The target is a DUF5611 domain-containing protein: MRAYELRRGHGKNLEGDRLRVLAAEAFGSATVEDGKVVASFGAIEKLVAWTDGKQLFVDLTMKPGVPDALATETITRNNRFLEAATGHTAKERAKKAQEAAKKGGA

The starting binder is a nanobody (VHH), numbered sequentially along its chain: QLQLVESGGGLVQAGGSLRLSCTASGSTFPMGWFRQGPGKEREFVAYISSSGSTTYYADSVKGRFTISRDNAKNTLYLQMNSLKSEDTAVYYCAAGAGPDESLYLVWGKGTRVTVSS

The predicted pose of the binder on its target:
Amino acid sequence: MRAYELRRGHGKNLEGDRLRVLAAEAFGSATVEDGKVVASFGAIEKLVAWTDGKQLFVDLTMKPGVPDALATETITRNNRFLEAATGHTAKERAKKAQEAAKKGGA
Amino acid sequence: QLQLVESGGGLVQAGGSLRLSCTASGSTFPMGWFRQGPGKEREFVAYISSSGSTTYYADSVKGRFTISRDNAKNTLYLQMNSLKSEDTAVYYCAAGAGPDESLYLVWGKGTRVTVSS
Repeated sequence: MRAYELRRGHGKNLEGDRLRVLAAEAFGSATVEDGKVVASFGAIEKLVAWTDGKQLFVDLTMKPGVPDALATETITRNNRFLEAATGHTAKERAKKAQEAAKKGGA
Repeated sequence: QLQLVESGGGLVQAGGSLRLSCTASGSTFPMGWFRQGPGKEREFVAYISSSGSTTYYADSVKGRFTISRDNAKNTLYLQMNSLKSEDTAVYYCAAGAGPDESLYLVWGKGTRVTVSS
């Protein structure tokens, strides 16, 4: 499980069915199981996503041994989903993780 | 749930060698090593394709570091030779494809390497 910070005020954009819609737009389809969004695509066997309004939580189960081209497309779609859901680009999310590590490192 | 766990970090003298390992629970995927030195941004070190047939290296480590993998053990390696003080960093393994960290889905927590002069 991995947690992602939401851009300030972005939690309202995930209310109702909107998180499932964002996942469906990124991965082609998505369902809701036990209040969590479920999707699959390419190298992702199962993605489970949910929010508490402050963070986005994502669990990934990966398929073994996919072609590298499909791995690359999977990465692109996953980044599209995370950007839509969090309001942060992949570069912004990486920078936030680096800054947090510098402050908490010790 | 793909989890990446690095090991093998430590203190080593300049000119020495060290081998890092990364165990990947769950599956094979294209993989890379990244590092973050004190006060620096995280930078790409090396990449290996899912089969192990294609590798790439950052210019700063080419000829000194070797990335490899053992898919039967779901383990990624970084052999680091001729270490320099500028190689001091926290080293991360990651699952993804390419030289840019935005192309990586899953990250380990890192292992610290300190190269003393």

All structures and binding outcomes here come from prediction, and none has been measured.

Grafting D100E onto the starting design, the first baseline, leaves its predicted grip on the target about the same. Binder Asp100 only grazes target Lys91, and the longer glutamate finds no lasting partner despite the opposite charges. The swap is not kept.

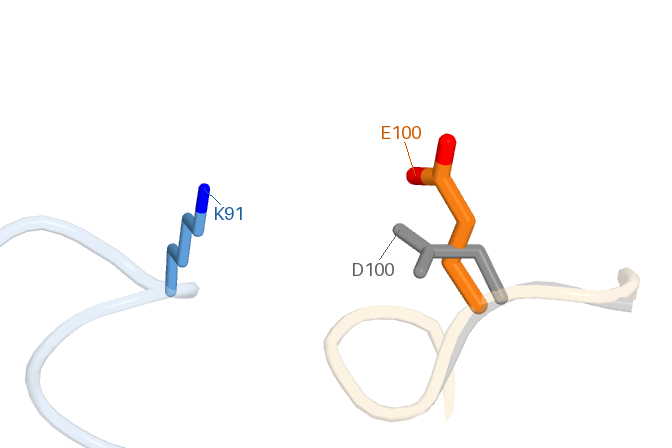
D100E beside target Lys91, with the old side chain in gray, the new one in orange and the target in blue. Only one of the repeated predictions is pictured each time, with dashes for its possible hydrogen bonds; the text follows the consensus of the predictions, so the two can differ.

In silico, G96Y should lower affinity for the target. Binder Gly96 lies at the edge of contact with target Ile75, and with tyrosine there the complex cannot be modelled reliably. The ring probably lacks room, and glycine stays.

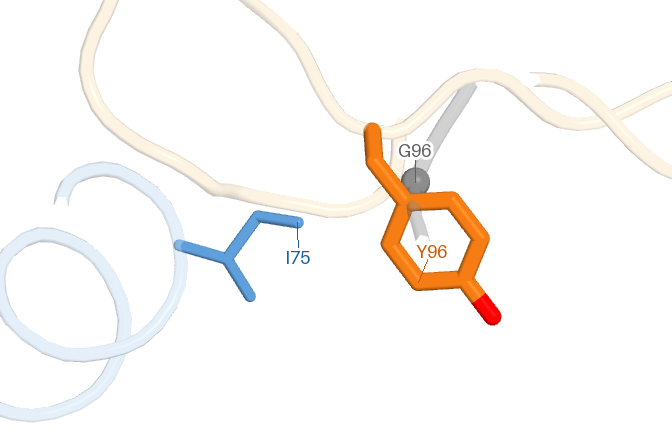
G96Y laid onto the baseline pose, near target Ile75.

Introducing S27F and L105D into the binder is predicted to decrease its affinity. In the baseline, Ser27 rests against target Met62 and Pro64, and Leu105 against target Ile75 and Asn78, whereas the variant has no dependable binding mode. A carboxylate against a nonpolar side chain is a plausible cost, but the bulky phenylalanine may also contribute. Both swaps are dropped.

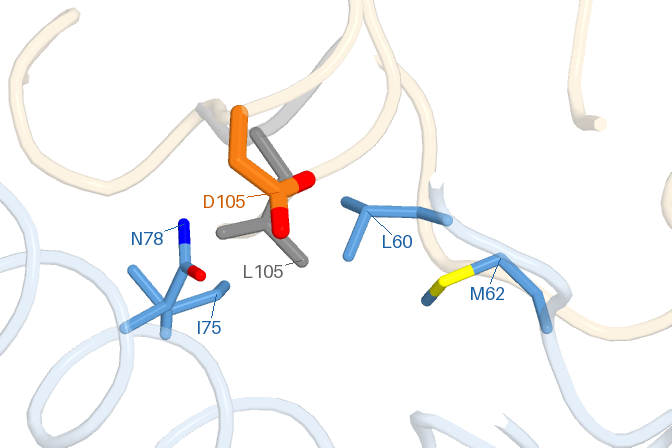
L105D laid onto the baseline pose, among target Leu60, Met62, Ile75 and Asn78.

For the S102W variant, we'd expect binding to be stronger than the baseline's. Binder Ser102 offers only a backbone hydrogen bond to target Asn79. Tryptophan keeps that bond and adds packing against target Ala90, Lys91 and Ala94. The small alanines and the lysine's hydrocarbon stem likely make a good seat for a broad ring. This variant becomes the baseline.

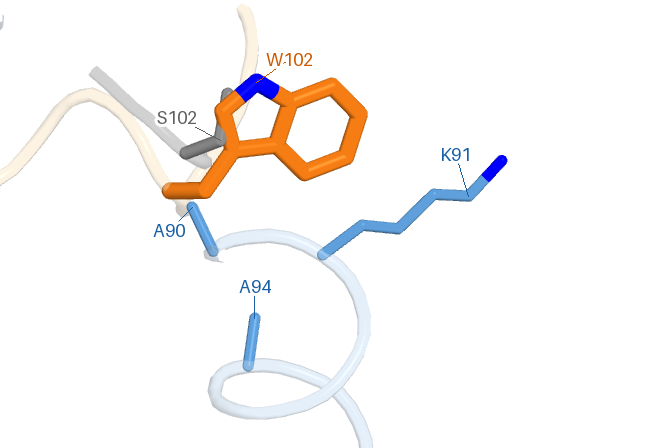
S102W with target Ala90, Lys91 and Ala94.

Adding G26Q to this baseline greatly loosens its predicted grip. Binder Gly26 just brushes target Pro64, and the glutamine variant cannot be placed with confidence. Glycine may allow a backbone shape that this version of the loop needs, though the contacts do not establish a cause. The swap is set aside.

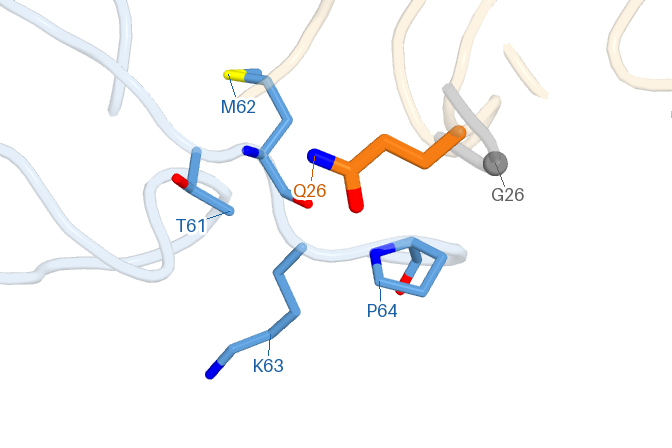
G26Q laid onto the baseline pose, alongside target Thr61, Met62, Lys63 and Pro64.

In silico, G26Q together with P30M should lower affinity sharply. The pair alters both the light touch of binder Gly26 on target Pro64 and the packing of binder Pro30 on target Ala71, and no reliable complex emerges. Methionine at position 30 is evidently not enough to offset the glutamine, and the baseline stands.

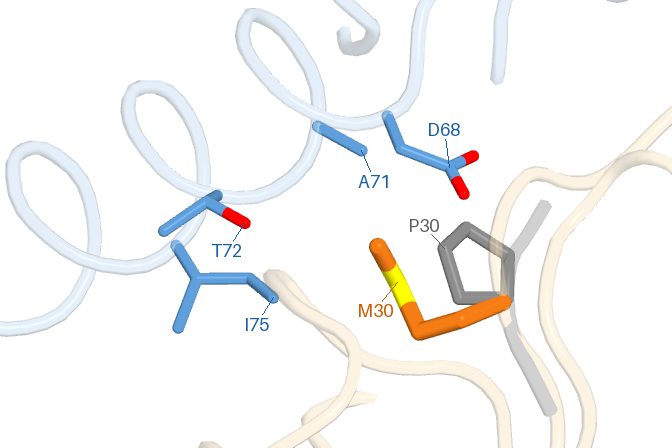
P30M laid onto the baseline pose, near target Asp68, Ala71, Thr72 and Ile75.

Introducing P30M and P99R is predicted to increase affinity. Where binder Pro30 sits against target Ala71, Met30 reaches target Asp68. Nearby, binder Ser27 gains a backbone-to-backbone hydrogen bond with target Gly65, while binder Phe29 loses its packing on target Ala43 and Met62, suggesting that the loop resettles without its rigid proline. Binder position 99 has no persistent target contact as either residue, but an indirect effect of arginine cannot be excluded. Both swaps carry forward.

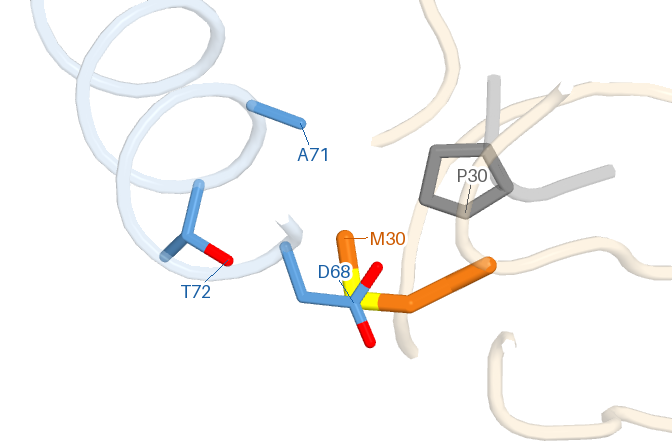
P30M with target Asp68, Ala71 and Thr72.

For the L103Y variant, we'd expect weaker binding than the baseline's. Leucine and tyrosine both lie against target Ile75, so the contacts do not explain the loss. A compact aliphatic side chain may simply fit there better than a ring. Leu103 stays.

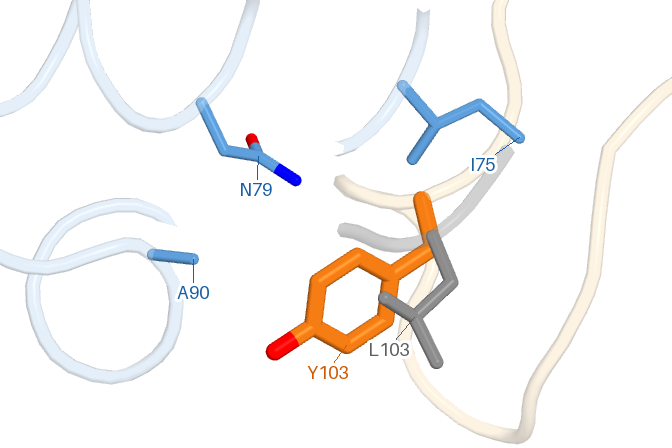
L103Y with target Ile75, Asn79 and Ala90.

Grafting S50M and L105V onto the baseline severely loosens its modelled grip. Binder Ser50 hydrogen-bonds to target Asp68, and binder Leu105 nestles among target Met62, Thr74, Ile75 and Asn78. Methionine has no hydroxyl to donate a bond and valine has less reach, so either could explain why the variant finds no convincing placement. Neither is kept.

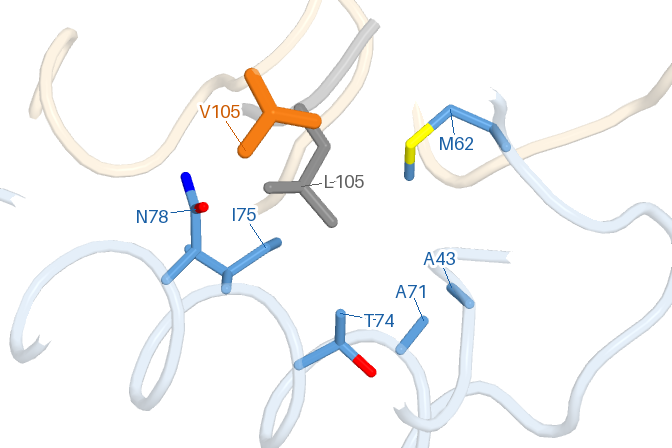
L105V among target Met62, Thr74, Ile75 and Asn78.

By computation, L103M with L105G should lower affinity greatly. Both binder leucines normally cover target Ile75, and without them the binding mode is uncertain. Removing the whole side chain at the well-surrounded position 105 is the likelier cause, although the swaps are not tested separately. Both leucines remain.

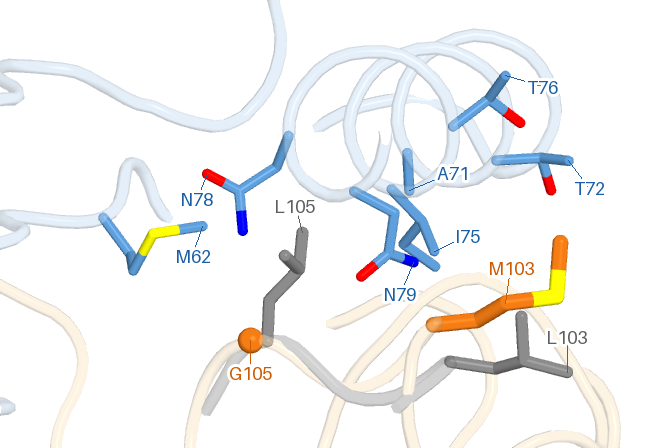
L103M and L105G laid onto the baseline pose, around target Met62, Ile75, Asn78 and Asn79.

Introducing E101N leaves predicted affinity essentially unchanged. Binder Glu101 by now only skims target Ala94 and Gln98, and asparagine skims Ala94 alone. Elsewhere, binder Phe29 regains target Ala43 and Met62 but leaves Val66, and binder Ser27 loses its backbone bond to target Gly65. These shifts may cancel, and the negative charge appears to matter little. The baseline keeps Glu101.

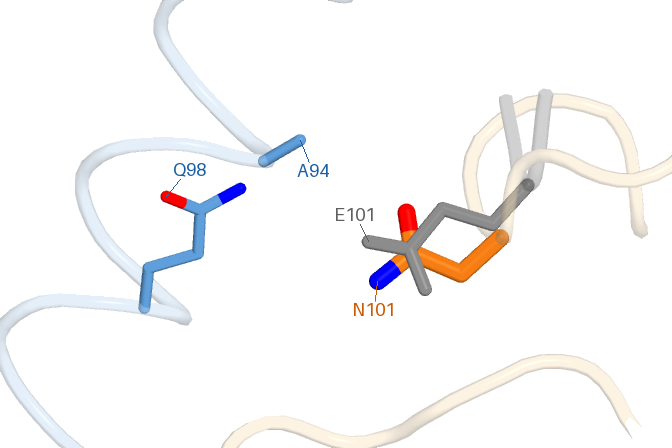
E101N with target Ala94 and Gln98.

With G96L, we'd expect binding to be far weaker than the baseline's. Leucine might seem a natural partner for target Ile75, which binder Gly96 hardly reaches, yet no trustworthy complex forms. Taken with the tyrosine result, this suggests that position 96 has little space or depends on glycine's backbone freedom. Gly96 is retained.

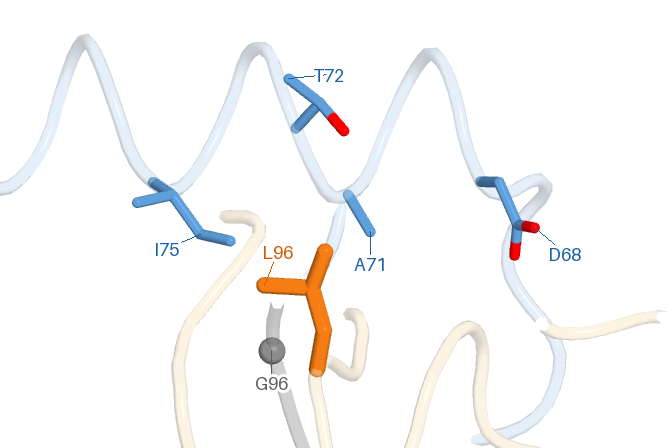
G96L laid onto the baseline pose, near target Asp68, Ala71, Thr72 and Ile75.

Putting M30L and W102M into the baseline greatly weakens its predicted grip. Binder Met30 leans on target Asp68, and binder Trp102 covers target Ala90, Lys91 and Ala94, but the variant has no well-defined pose. Losing the flat indole is a reasonable suspect given the S102W result, though a branched leucine at position 30 may also fit poorly. Both swaps are discarded.

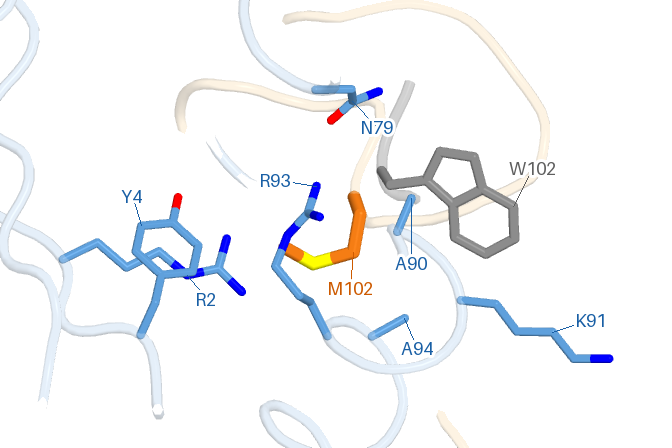
W102M with target Asn79, Ala90, Lys91 and Ala94.

In silico, G26Q with S49N should raise affinity by a large margin. Binder Gln26 packs against target Pro64, which glycine only brushes, and hydrogen-bonds to the backbone of target Met62. Binder Asn49 lightly touches target Asp68, whereas serine has no steady partner. The binder also gains hydrogen bonds from Gln1 and Ser27 to the backbones of target Leu60 and Gly65, respectively. Its Gln1 stops packing on target Thr61, and its Phe29 trades target Val66 for Met62.

The pair becomes the baseline. G26Q is strongly unfavorable in its earlier settings, so its value here seems to depend on binder Asn49, Arg99 or both, and it cannot take the credit alone.

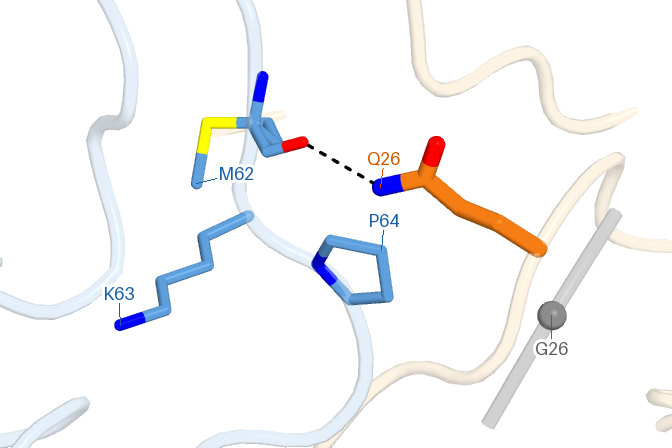
G26Q with target Met62, Lys63 and Pro64.

Introducing Q26L is predicted to decrease affinity. Leucine lies against target Met62 and Pro64 but cannot make glutamine's hydrogen bond. The backbone bonds from binder Ser27 to target Gly65 and from binder Ser50 to target Asp68 also disappear. The amide probably helps hold the binder in register in a way that packing alone does not. Gln26 stays.

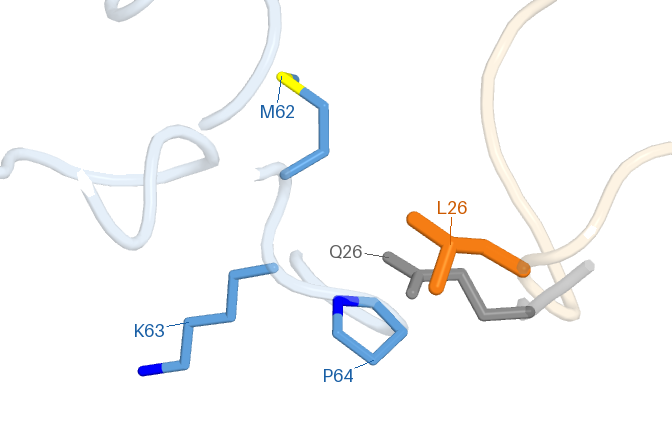
Q26L with target Met62, Lys63 and Pro64.

For the L103W variant, we'd expect much weaker binding than the baseline's. Binder Leu103 sits against target Ile75, and tryptophan leaves the complex without a reliable arrangement. As with tyrosine, the ring is likely too bulky or rigid for this spot, and the swap is rejected.

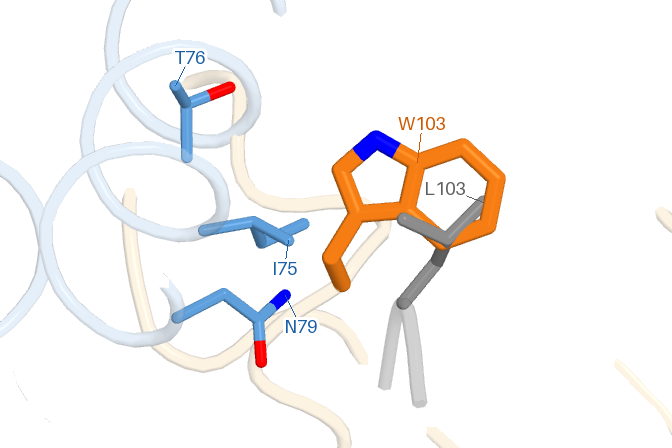
L103W laid onto the baseline pose, near target Ile75, Thr76 and Asn79.

The best design overall carries G26Q, P30M, S49N, P99R and S102W, and is predicted to bind far more strongly than the start: QLQLVESGGGLVQAGGSLRLSCTASQSTFMMGWFRQGPGKEREFVAYINSSGSTTYYADSVKGRFTISRDNAKNTLYLQMNSLKSEDTAVYYCAAGAGRDEWLYLVWGKGTRVTVSS

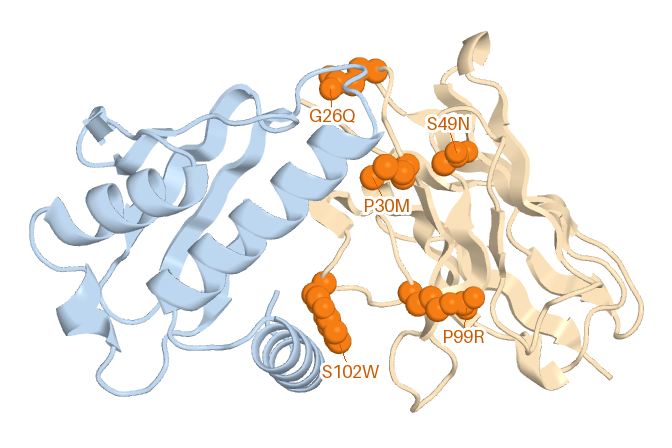
The final complex, with the target in pale blue, the binder in pale orange and the side chains that differ from the start as orange spheres.

The predictions favor a binder that pairs nonpolar packing on the target's helices with hydrogen bonds along its backbone from Leu60 to Gly65. On the helices, they favor tryptophan at binder position 102 over target Ala90, Lys91 and Ala94, and leucines at binder positions 103 and 105 around target Ile75. Along the backbone, they favor the polar binder residues Gln1, Gln26 and Ser27, with Gln26 supported only in the company of Met30, Asn49 and Arg99. Between these regions, binder Phe29 and Met30 pack around target Ala71, and binder Ser50 hydrogen-bonds to target Asp68.

The modelled results argue against large side chains at binder position 96, aromatic rings at 103 and leucine in place of Gln26. Shrinking or charging Leu105 also looks unfavorable, as does replacing Ser27, Ser50, Met30 or Trp102, though that evidence comes only from paired swaps. Conservative changes at binder positions 100 and 101 make little predicted difference.